Target: the histidine-containing phosphotransfer protein of Asparagus officinalis.

Target sequence: MESASLKAELEANLEYMIEEKLVNECYLDVGSLQSPACSNIFDQSLSDAYEESVELMNKLNELFSNNADLDYPEIEDAASKLHMCMARIGSEKMSHAATVLRHFAWLSNKERCLNAFAEVRQKYNTLQSDLERVVELFDLIMKAEAEGK

Starting minibinder sequence: SEKETAEQLKTIEEKNAKLISLLKSIAAEENGVDLSDVDVDVNNPDDVKEFIRKVRGKVKKGSGKILLLIVFLMIALIIQIAMQEKLKEEEAKQ

Co-folded model of the target and the binder:
Amino acid sequence: MESASLKAELEANLEYMIEEKLVNECYLDVGSLQSPACSNIFDQSLSDAYEESVELMNKLNELFSNNADLDYPEIEDAASKLHMCMARIGSEKMSHAATVLRHFAWLSNKERCLNAFAEVRQKYNTLQSDLERVVELFDLIMKAEAEGK
Amino acid sequence: SEKETAEQLKTIEEKNAKLISLLKSIAAEENGVDLSDVDVDVNNPDDVKEFIRKVRGKVKKGSGKILLLIVFLMIALIIQIAMQEKLKEEEAKQ
Repeated sequence: MESASLKAELEANLEYMIEEKLVNECYLDVGSLQSPACSNIFDQSLSDAYEESVELMNKLNELFSNNADLDYPEIEDAASKLHMCMARIGSEKMSHAATVLRHFAWLSNKERCLNAFAEVRQKYNTLQSDLERVVELFDLIMKAEAEGK
Repeated sequence: SEKETAEQLKTIEEKNAKLISLLKSIAAEENGVDLSDVDVDVNNPDDVKEFIRKVRGKVKKGSGKILLLIVFLMIALIIQIAMQEKLKEEEAKQ
């Protein structure tokens, strides 16, 4: 596979992730981070927020593993924390999905919680898959360039 | 303008330097990988690409922190390259 084709695919995937608000460029914008939430997007805070999001998704998967009895207070708490983590990362789509889940957990609405968590899971899987694909494309490009394209 | 492009380029280069420093710190503290002897000229995209390759080759799969930071560095690098080319074009017109 030609290096130029891989580079075009990499750039398209990165642009897609920004345009779909799966990640944002807020951290790249010097001097215009005016929101307290955006101003806390930092080197260490960003990596800590991602790691916490993994733990929160695992907890939510456990909380939803038995559809018969949803623990609404625990779901609300986990969704609230997930919202804050995703806001720090700059994933507006994940932050919104987590807020919707939190809302319906607060209302103790089972059907809407199930639907909201399905959206949370889908958005999170998409984020992880897109991150993995981008890094994989980089590895392929570096290999192709070393082999003379 | 040329002045605006140059200022934006400097800003991105400073953020890339911070990302590289953070990646080195996480690699050492959480993955036992010493990258302190790797000098990266943030103005040179090839140096940054080589740094990413070294982190990828030495840090185990599944480090979600590293993965996210590498993606942000890649995004910034693409923007940096575009701005460097734009600046060259503006200088050539003078």

Every structure and every effect on binding described here is computed, not measured.

## Candidate 1

Lys18Arg/Ile75Phe alters the binder's first and third helices. The starting design, which serves as the reference, has no reliable placement on the target, so neither old residue has known partners. The candidate scores below it. It too lacks a dependable pose, leaving no contacts to explain the result.

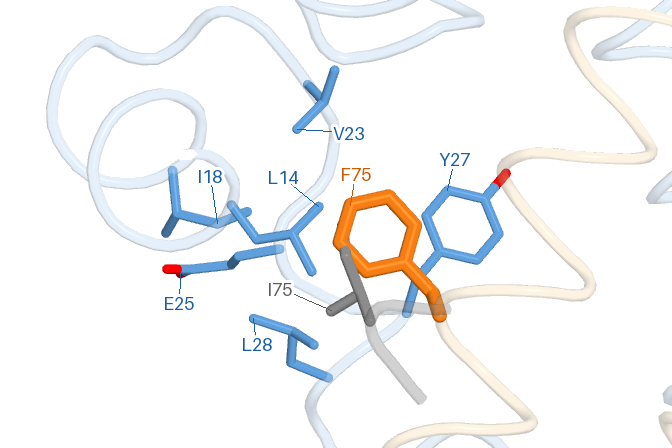
Ile75Phe near target Leu14, Ile18, Tyr27 and Leu28, with the old side chain in gray, the new one in orange and target residues in blue. Only one of the repeated predictions is pictured each time, with dashes for its possible hydrogen bonds; some don't hold up in repeat predictions, and the text doesn't count them.

## Candidate 2

Lys15Arg/Arg56Val/Ile70Lys changes a residue in each helix, again with no established contacts. The modelled interaction gets weaker. Placement remains uncertain, and the cause is unclear.

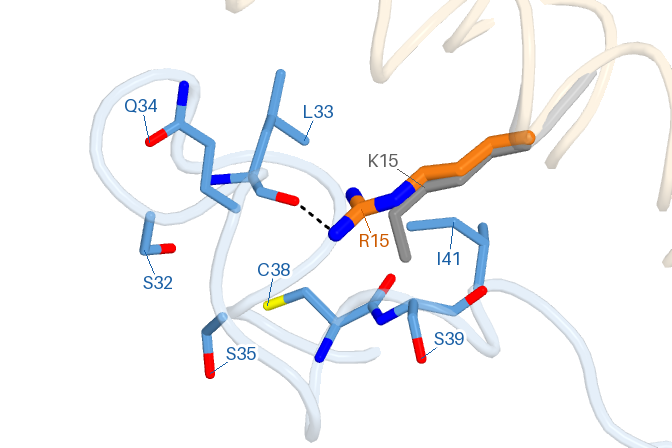
Lys15Arg near target Ser32, Leu33, Gln34 and Ile41, with the old binder laid onto the new pose.

## Candidate 3

Ile26Tyr/Leu67Ala/Ile70Val adds an aromatic ring to helix 1 and trims two side chains in helix 3, all without known partners. This combination scores below the reference. With the pose still unresolved, no structural reason can be given.

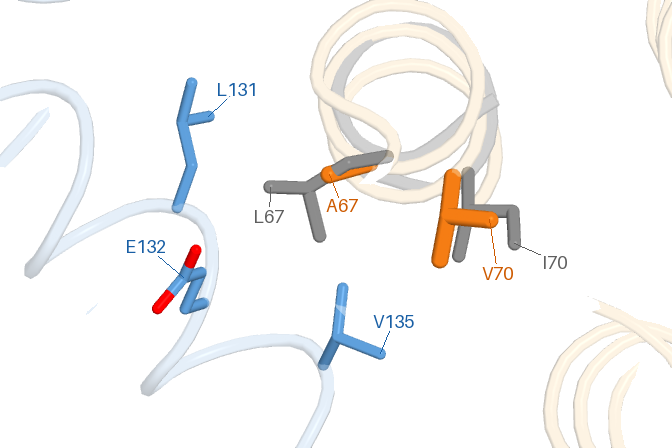
Leu67Ala/Ile70Val near target Leu131, Glu132 and Val135.

## Candidate 4

Lys15Ile/Ile52Phe/Ile79Lys spans all three helices, at positions whose contacts are still undefined. The modelled interface improves, and the candidate becomes the reference.

A credible pose now appears. Ile15 lies against target Tyr27, Leu28 and Phe42, Phe52 meets target Phe138, and Lys79 grazes target Glu25 and Leu28. Nonpolar side chains meeting two separate hydrophobic patches plausibly anchor the binder, although no single mutation can take the credit.

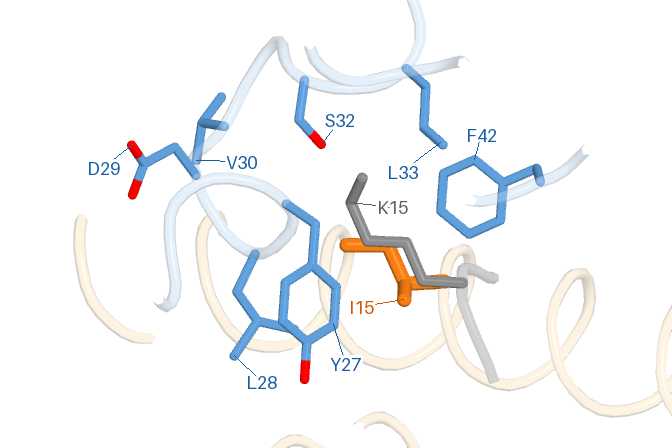
Lys15Ile among target Tyr27, Leu28, Val30 and Phe42.

## Candidate 5

Phe72Val shrinks a helix 3 residue that rests on target Tyr27 and Leu46 and hydrogen-bonds to Tyr27 through its backbone. The modelled interaction gets much weaker, and the pose becomes unreliable. Valine is probably too short to fill the ring's place in this arrangement.

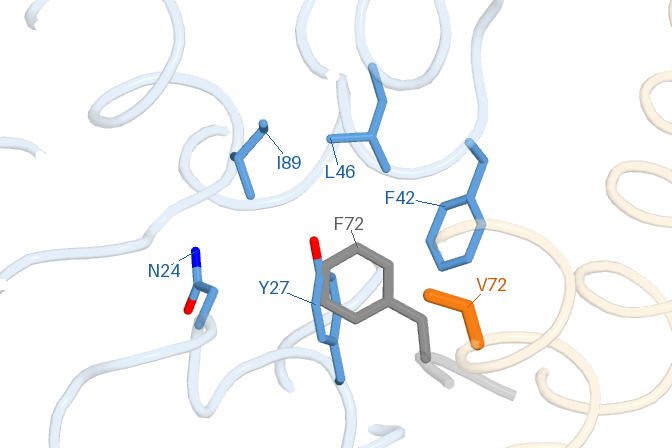
Phe72Val near target Tyr27, Phe42 and Leu46.

## Candidate 6

In Leu19Tyr/Lys49Met/Met74Leu, the outgoing Leu19 touches target Phe42, and Met74 covers target Val134, Val135 and Phe138. Lys49, in helix 2, contacts target Met142 and forms a salt bridge with Glu145, but also sits near the like-charged target Lys7.

The modelled interface deteriorates, and no trustworthy pose remains. Methionine cannot keep the salt bridge, and the other replacements may fit their nonpolar sites less well, but these effects cannot be separated.

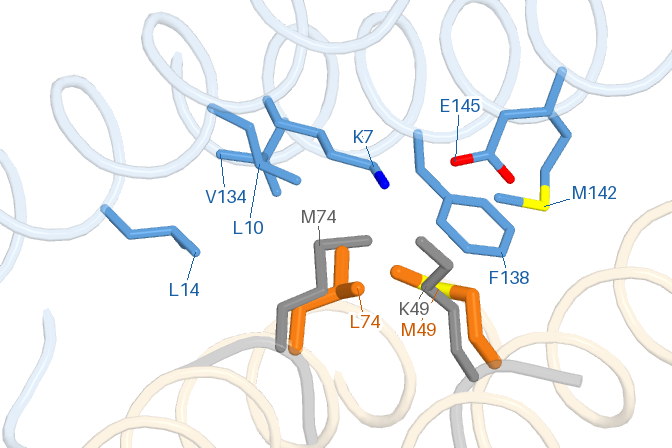
Met74Leu/Lys49Met near target Val134, Phe138, Met142 and Glu145.

## Candidate 7

Glu14Tyr/Ile26Gln replaces two helix 1 residues: Glu14 leans on target Leu33, and Ile26 brushes target Ser47. The candidate scores about level with the reference, which stays.

Gln26 hydrogen-bonds to Ser47 and binder Leu22 reaches target Asp43, while Tyr14 only skims Leu33. Binder Lys49 loses its contacts with target Met142 and Glu145. Gains and losses may roughly cancel.

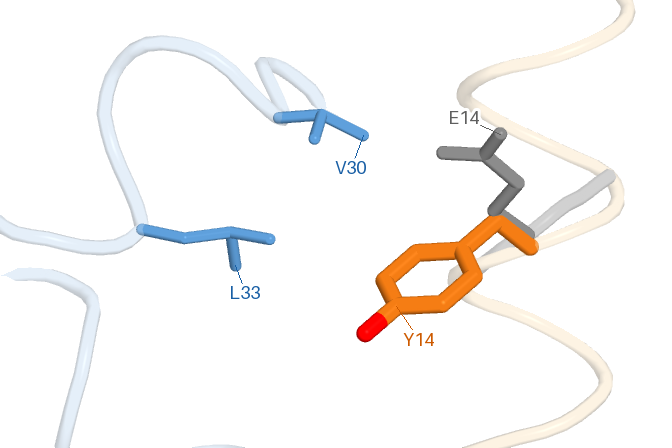
Glu14Tyr beside target Val30 and Leu33.

## Candidate 8

Ile75Leu moves the branch point of a helix 3 side chain that nestles against target Leu14 and Ile18. The candidate scores far below the reference and loses its defined pose. Since both residues are equally large and similarly hydrophobic, shape probably matters here.

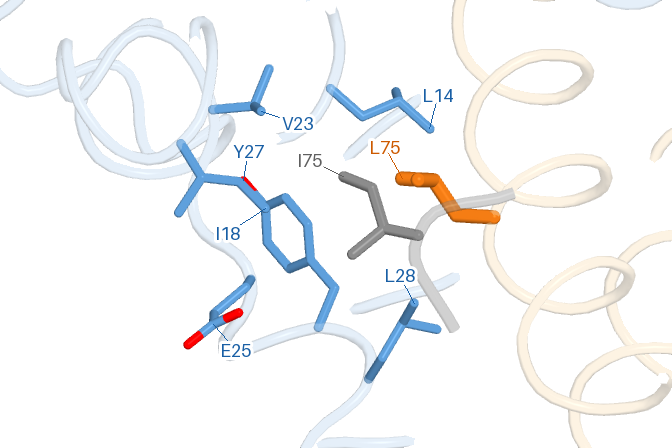
Ile75Leu near target Leu14, Ile18 and Tyr27.

## Candidate 9

Leu69Phe/Phe72Trp enlarges two helix 3 residues. Leu69 lightly touches target Ile41 and Leu46, while Phe72 sits on target Tyr27 and Leu46. The modelled interaction gets weaker, and the binder's placement turns uncertain. Two bigger side chains may crowd the area around Leu46, though either could be responsible.

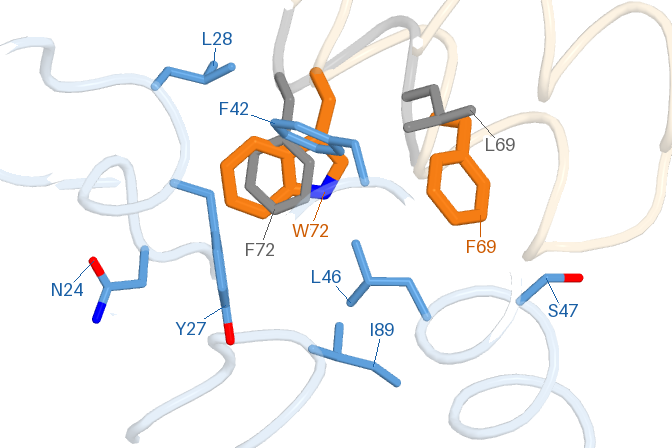
Phe72Trp/Leu69Phe near target Tyr27, Phe42, Leu46 and Ser47.

## Candidate 10

Thr11Trp places a large ring on helix 1, where threonine contacts only target Val30. The modelled interaction gets stronger, and Trp11 is carried into the new reference.

Tryptophan spreads over target Leu28, Asp29, Val30 and Leu33 and hydrogen-bonds to the backbone of Tyr27 and Asp29. A broad nonpolar face with a hydrogen-bond donor seems to suit this helix end and loop. The gain comes despite binder Lys49 losing its salt bridge.

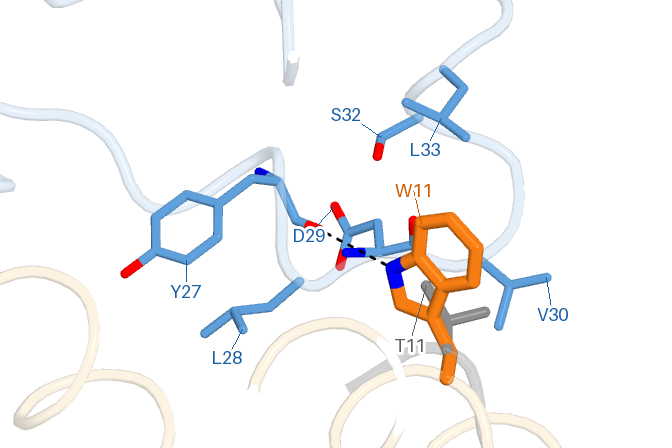
Thr11Trp against target Tyr27, Leu28, Asp29, Val30 and Leu33.

## Candidate 11

Leu19Phe/Leu22Glu/Phe72Ile changes three residues that all touch target Phe42. Leu22 also meets target Asp43, and Phe72 target Tyr27 and Leu46. The modelled interface deteriorates sharply, leaving no reliable pose. Glu22 may be repelled by Asp43, and the packing around Phe42 may be upset as well.

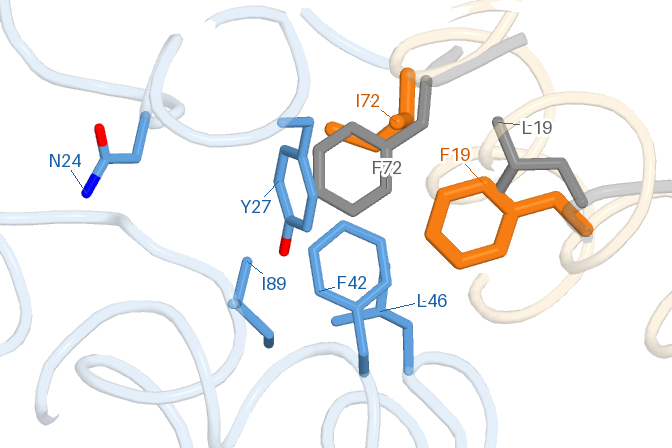
Phe72Ile/Leu19Phe near target Tyr27, Phe42 and Leu46.

## Candidate 12

With Leu19Arg/Ile70Val, the binder exchanges a leucine resting on target Phe42 and an isoleucine in marginal contact with target Val135. The result scores far below the reference, with no settled placement. Arginine may suit the nonpolar site poorly. Every candidate so far that replaces Leu19 has fared worse, but always with other mutations present.

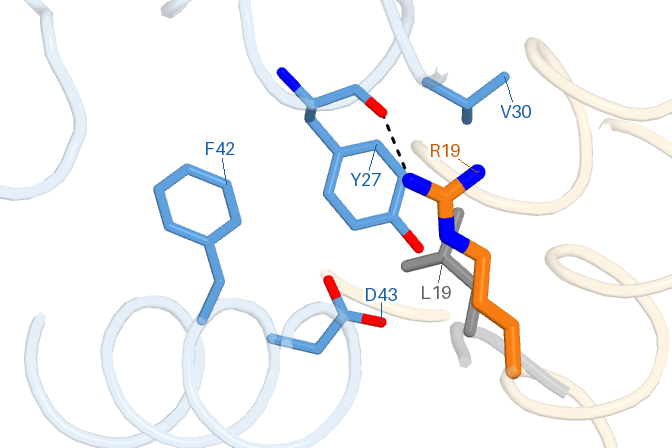
Leu19Arg near target Tyr27, Phe42 and Asp43.

## Candidate 13

Val71Met lengthens a helix 3 side chain that abuts target Leu131. The modelled interaction becomes much weaker, and the pose is no longer dependable. Flexible methionine may fit badly in the present arrangement, but there are no new contacts to confirm this.

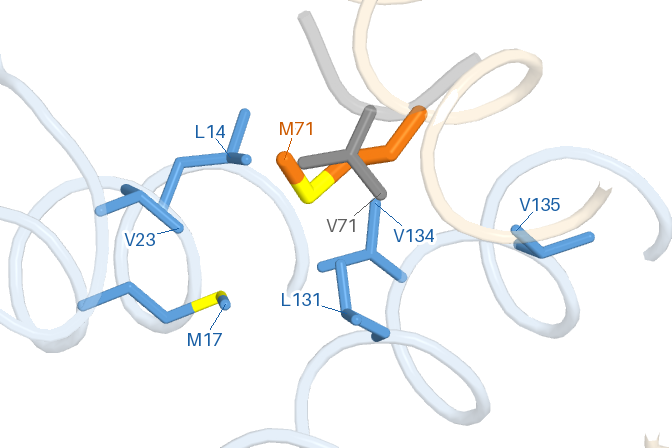
Val71Met near target Leu131, Val134 and Val135.

## Candidate 14

Gln8Glu/Leu68Glu/Phe72Leu introduces two negative charges and removes a ring. Gln8 hydrogen-bonds to the backbone of target Leu28, Leu68 lies among target Leu46, Ile89 and Leu131, and Phe72 contacts target Tyr27, Phe42 and Leu46.

The modelled interface deteriorates greatly and loses its definition. Burying Glu68 among hydrophobic residues is likely costly, and Glu8 lacks glutamine's side-chain hydrogen-bond donor. Each mutation's share is unknown.

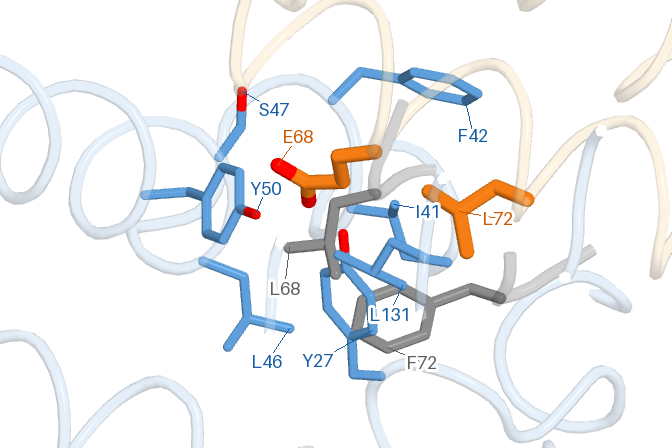
Phe72Leu/Leu68Glu near target Tyr27, Phe42, Leu46 and Leu131.

## Candidate 15

Met83Leu falls late in helix 3, where methionine has no persistent contact with the target. The candidate scores above the reference and replaces it.

Leu83 has no steady partner either, so the local contacts do not explain the gain. Elsewhere, binder Ile12 reaches target Leu28, and binder Lys65 trades its salt bridge with target Asp48 for a hydrogen bond to Ser47 and contact with Tyr50. The effect may be indirect, through the seating of the helices.

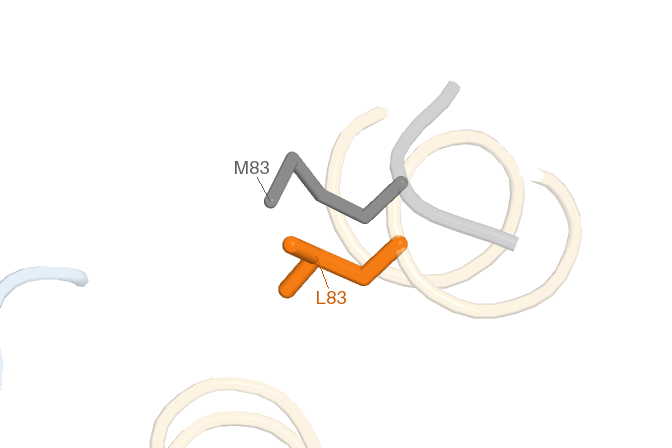
Met83Leu, with no target residue close enough to be drawn.

## Candidate 16

Val71Phe/Phe72Gln changes neighbours in helix 3. Val71 contacts target Leu131 and Val134. Phe72 lies on target Tyr27 and Phe42, with its backbone hydrogen-bonded to Tyr27. The modelled interaction gets stronger, and both mutations enter the reference.

The pose shifts. Phe71 spans target Tyr27, Leu131, Val134 and Val135, while Gln72 touches Phe42 and hydrogen-bonds to the backbone of Ile41 and Asp43. Binder Lys49 regains its salt bridge, and binder Trp11 gives up its hydrogen bonds.

Earlier changes at 71 or 72 all fared worse, but none put a ring at 71 or a polar amide at 72. Phe71 may take over the packing against Tyr27, freeing position 72 for hydrogen bonding. Neither mutation is tested alone.

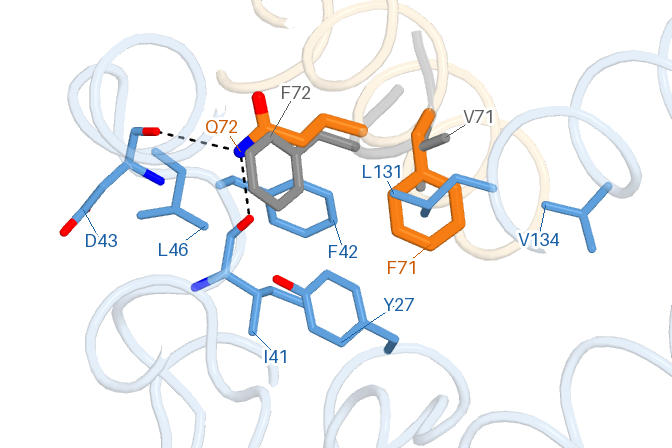
Phe72Gln/Val71Phe among target Tyr27, Ile41, Phe42, Asp43, Leu131 and Val134, with the old binder laid onto the new pose.

## Candidate 17

Arg53Ser/Leu68Phe replaces an arginine lying along target Met142 and a leucine set against target Leu46, Ser47 and Tyr50. The modelled interface is essentially as good as before, and the reference stays.

Ser53 hydrogen-bonds to target Asp139, and Phe68 keeps leucine's partners while adding target Ile89 and Leu131. These gains may merely offset the lost Met142 contact.

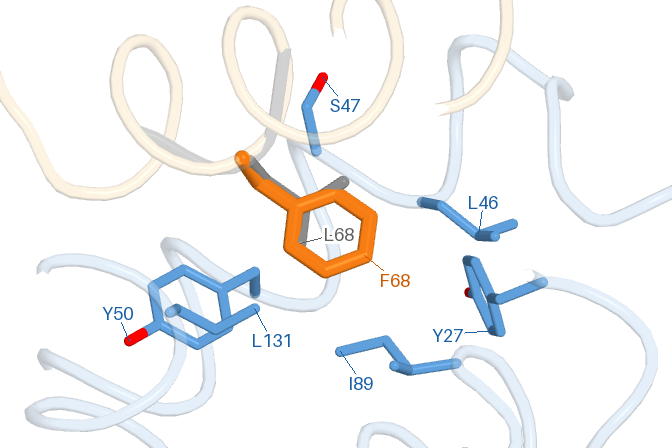
Leu68Phe among target Leu46, Ser47, Tyr50, Ile89 and Leu131.

## The best design

Candidate 16 is the best overall, carrying Thr11Trp/Lys15Ile/Ile52Phe/Val71Phe/Phe72Gln/Ile79Lys/Met83Leu. It scores far above the starting design, and its interface is predicted with confidence.

Final sequence: SEKETAEQLKWIEEINAKLISLLKSIAAEENGVDLSDVDVDVNNPDDVKEFFRKVRGKVKKGSGKILLLIFQLMIALIKQIALQEKLKEEEAKQ

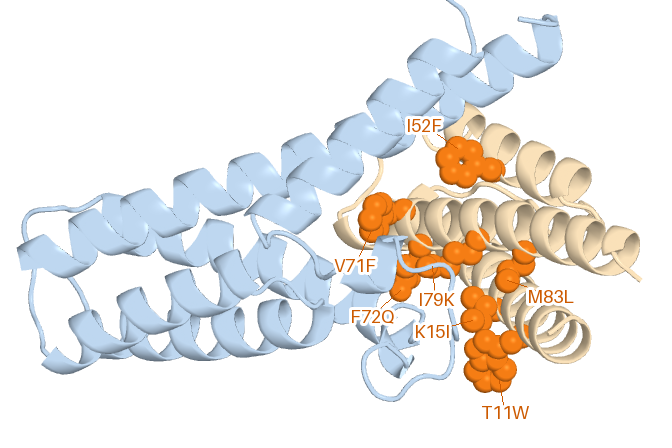
The final complex, with the target in pale blue, the binder in pale orange and side chains that differ from the start as orange spheres.

## What this target wants

The predictions favor nonpolar coverage of two target regions. Around target Tyr27, Leu33 and Phe42, the binder supplies a large aromatic at 11 and aliphatic residues at 12, 15 and 75. Along the target helix bearing Leu131, Val134, Val135 and Phe138, it supplies Phe52, Leu67, Ile70, Met74, Leu77 and Ile78. Binder Phe71 bridges the regions, paired with an amide at 72 that bonds to the target backbone. Position 68 needs a hydrophobic side chain for target Leu46 and Tyr50, and leucine at 83 is preferred to methionine.

Positive side chains suit the acidic rim: binder Lys49, Arg56 and Lys65 pair with target Glu145, Glu136 and Asp48, respectively. Binder Lys79 bonds to the backbone of target Cys26 and Asp29.

The predictions disfavor Ile75Leu, Val71Met and Phe72Val, each tested alone in the earlier pose. With less certainty, because the mutations come in groups, they also argue against replacing Leu19 or placing negative charges at 22 and 68.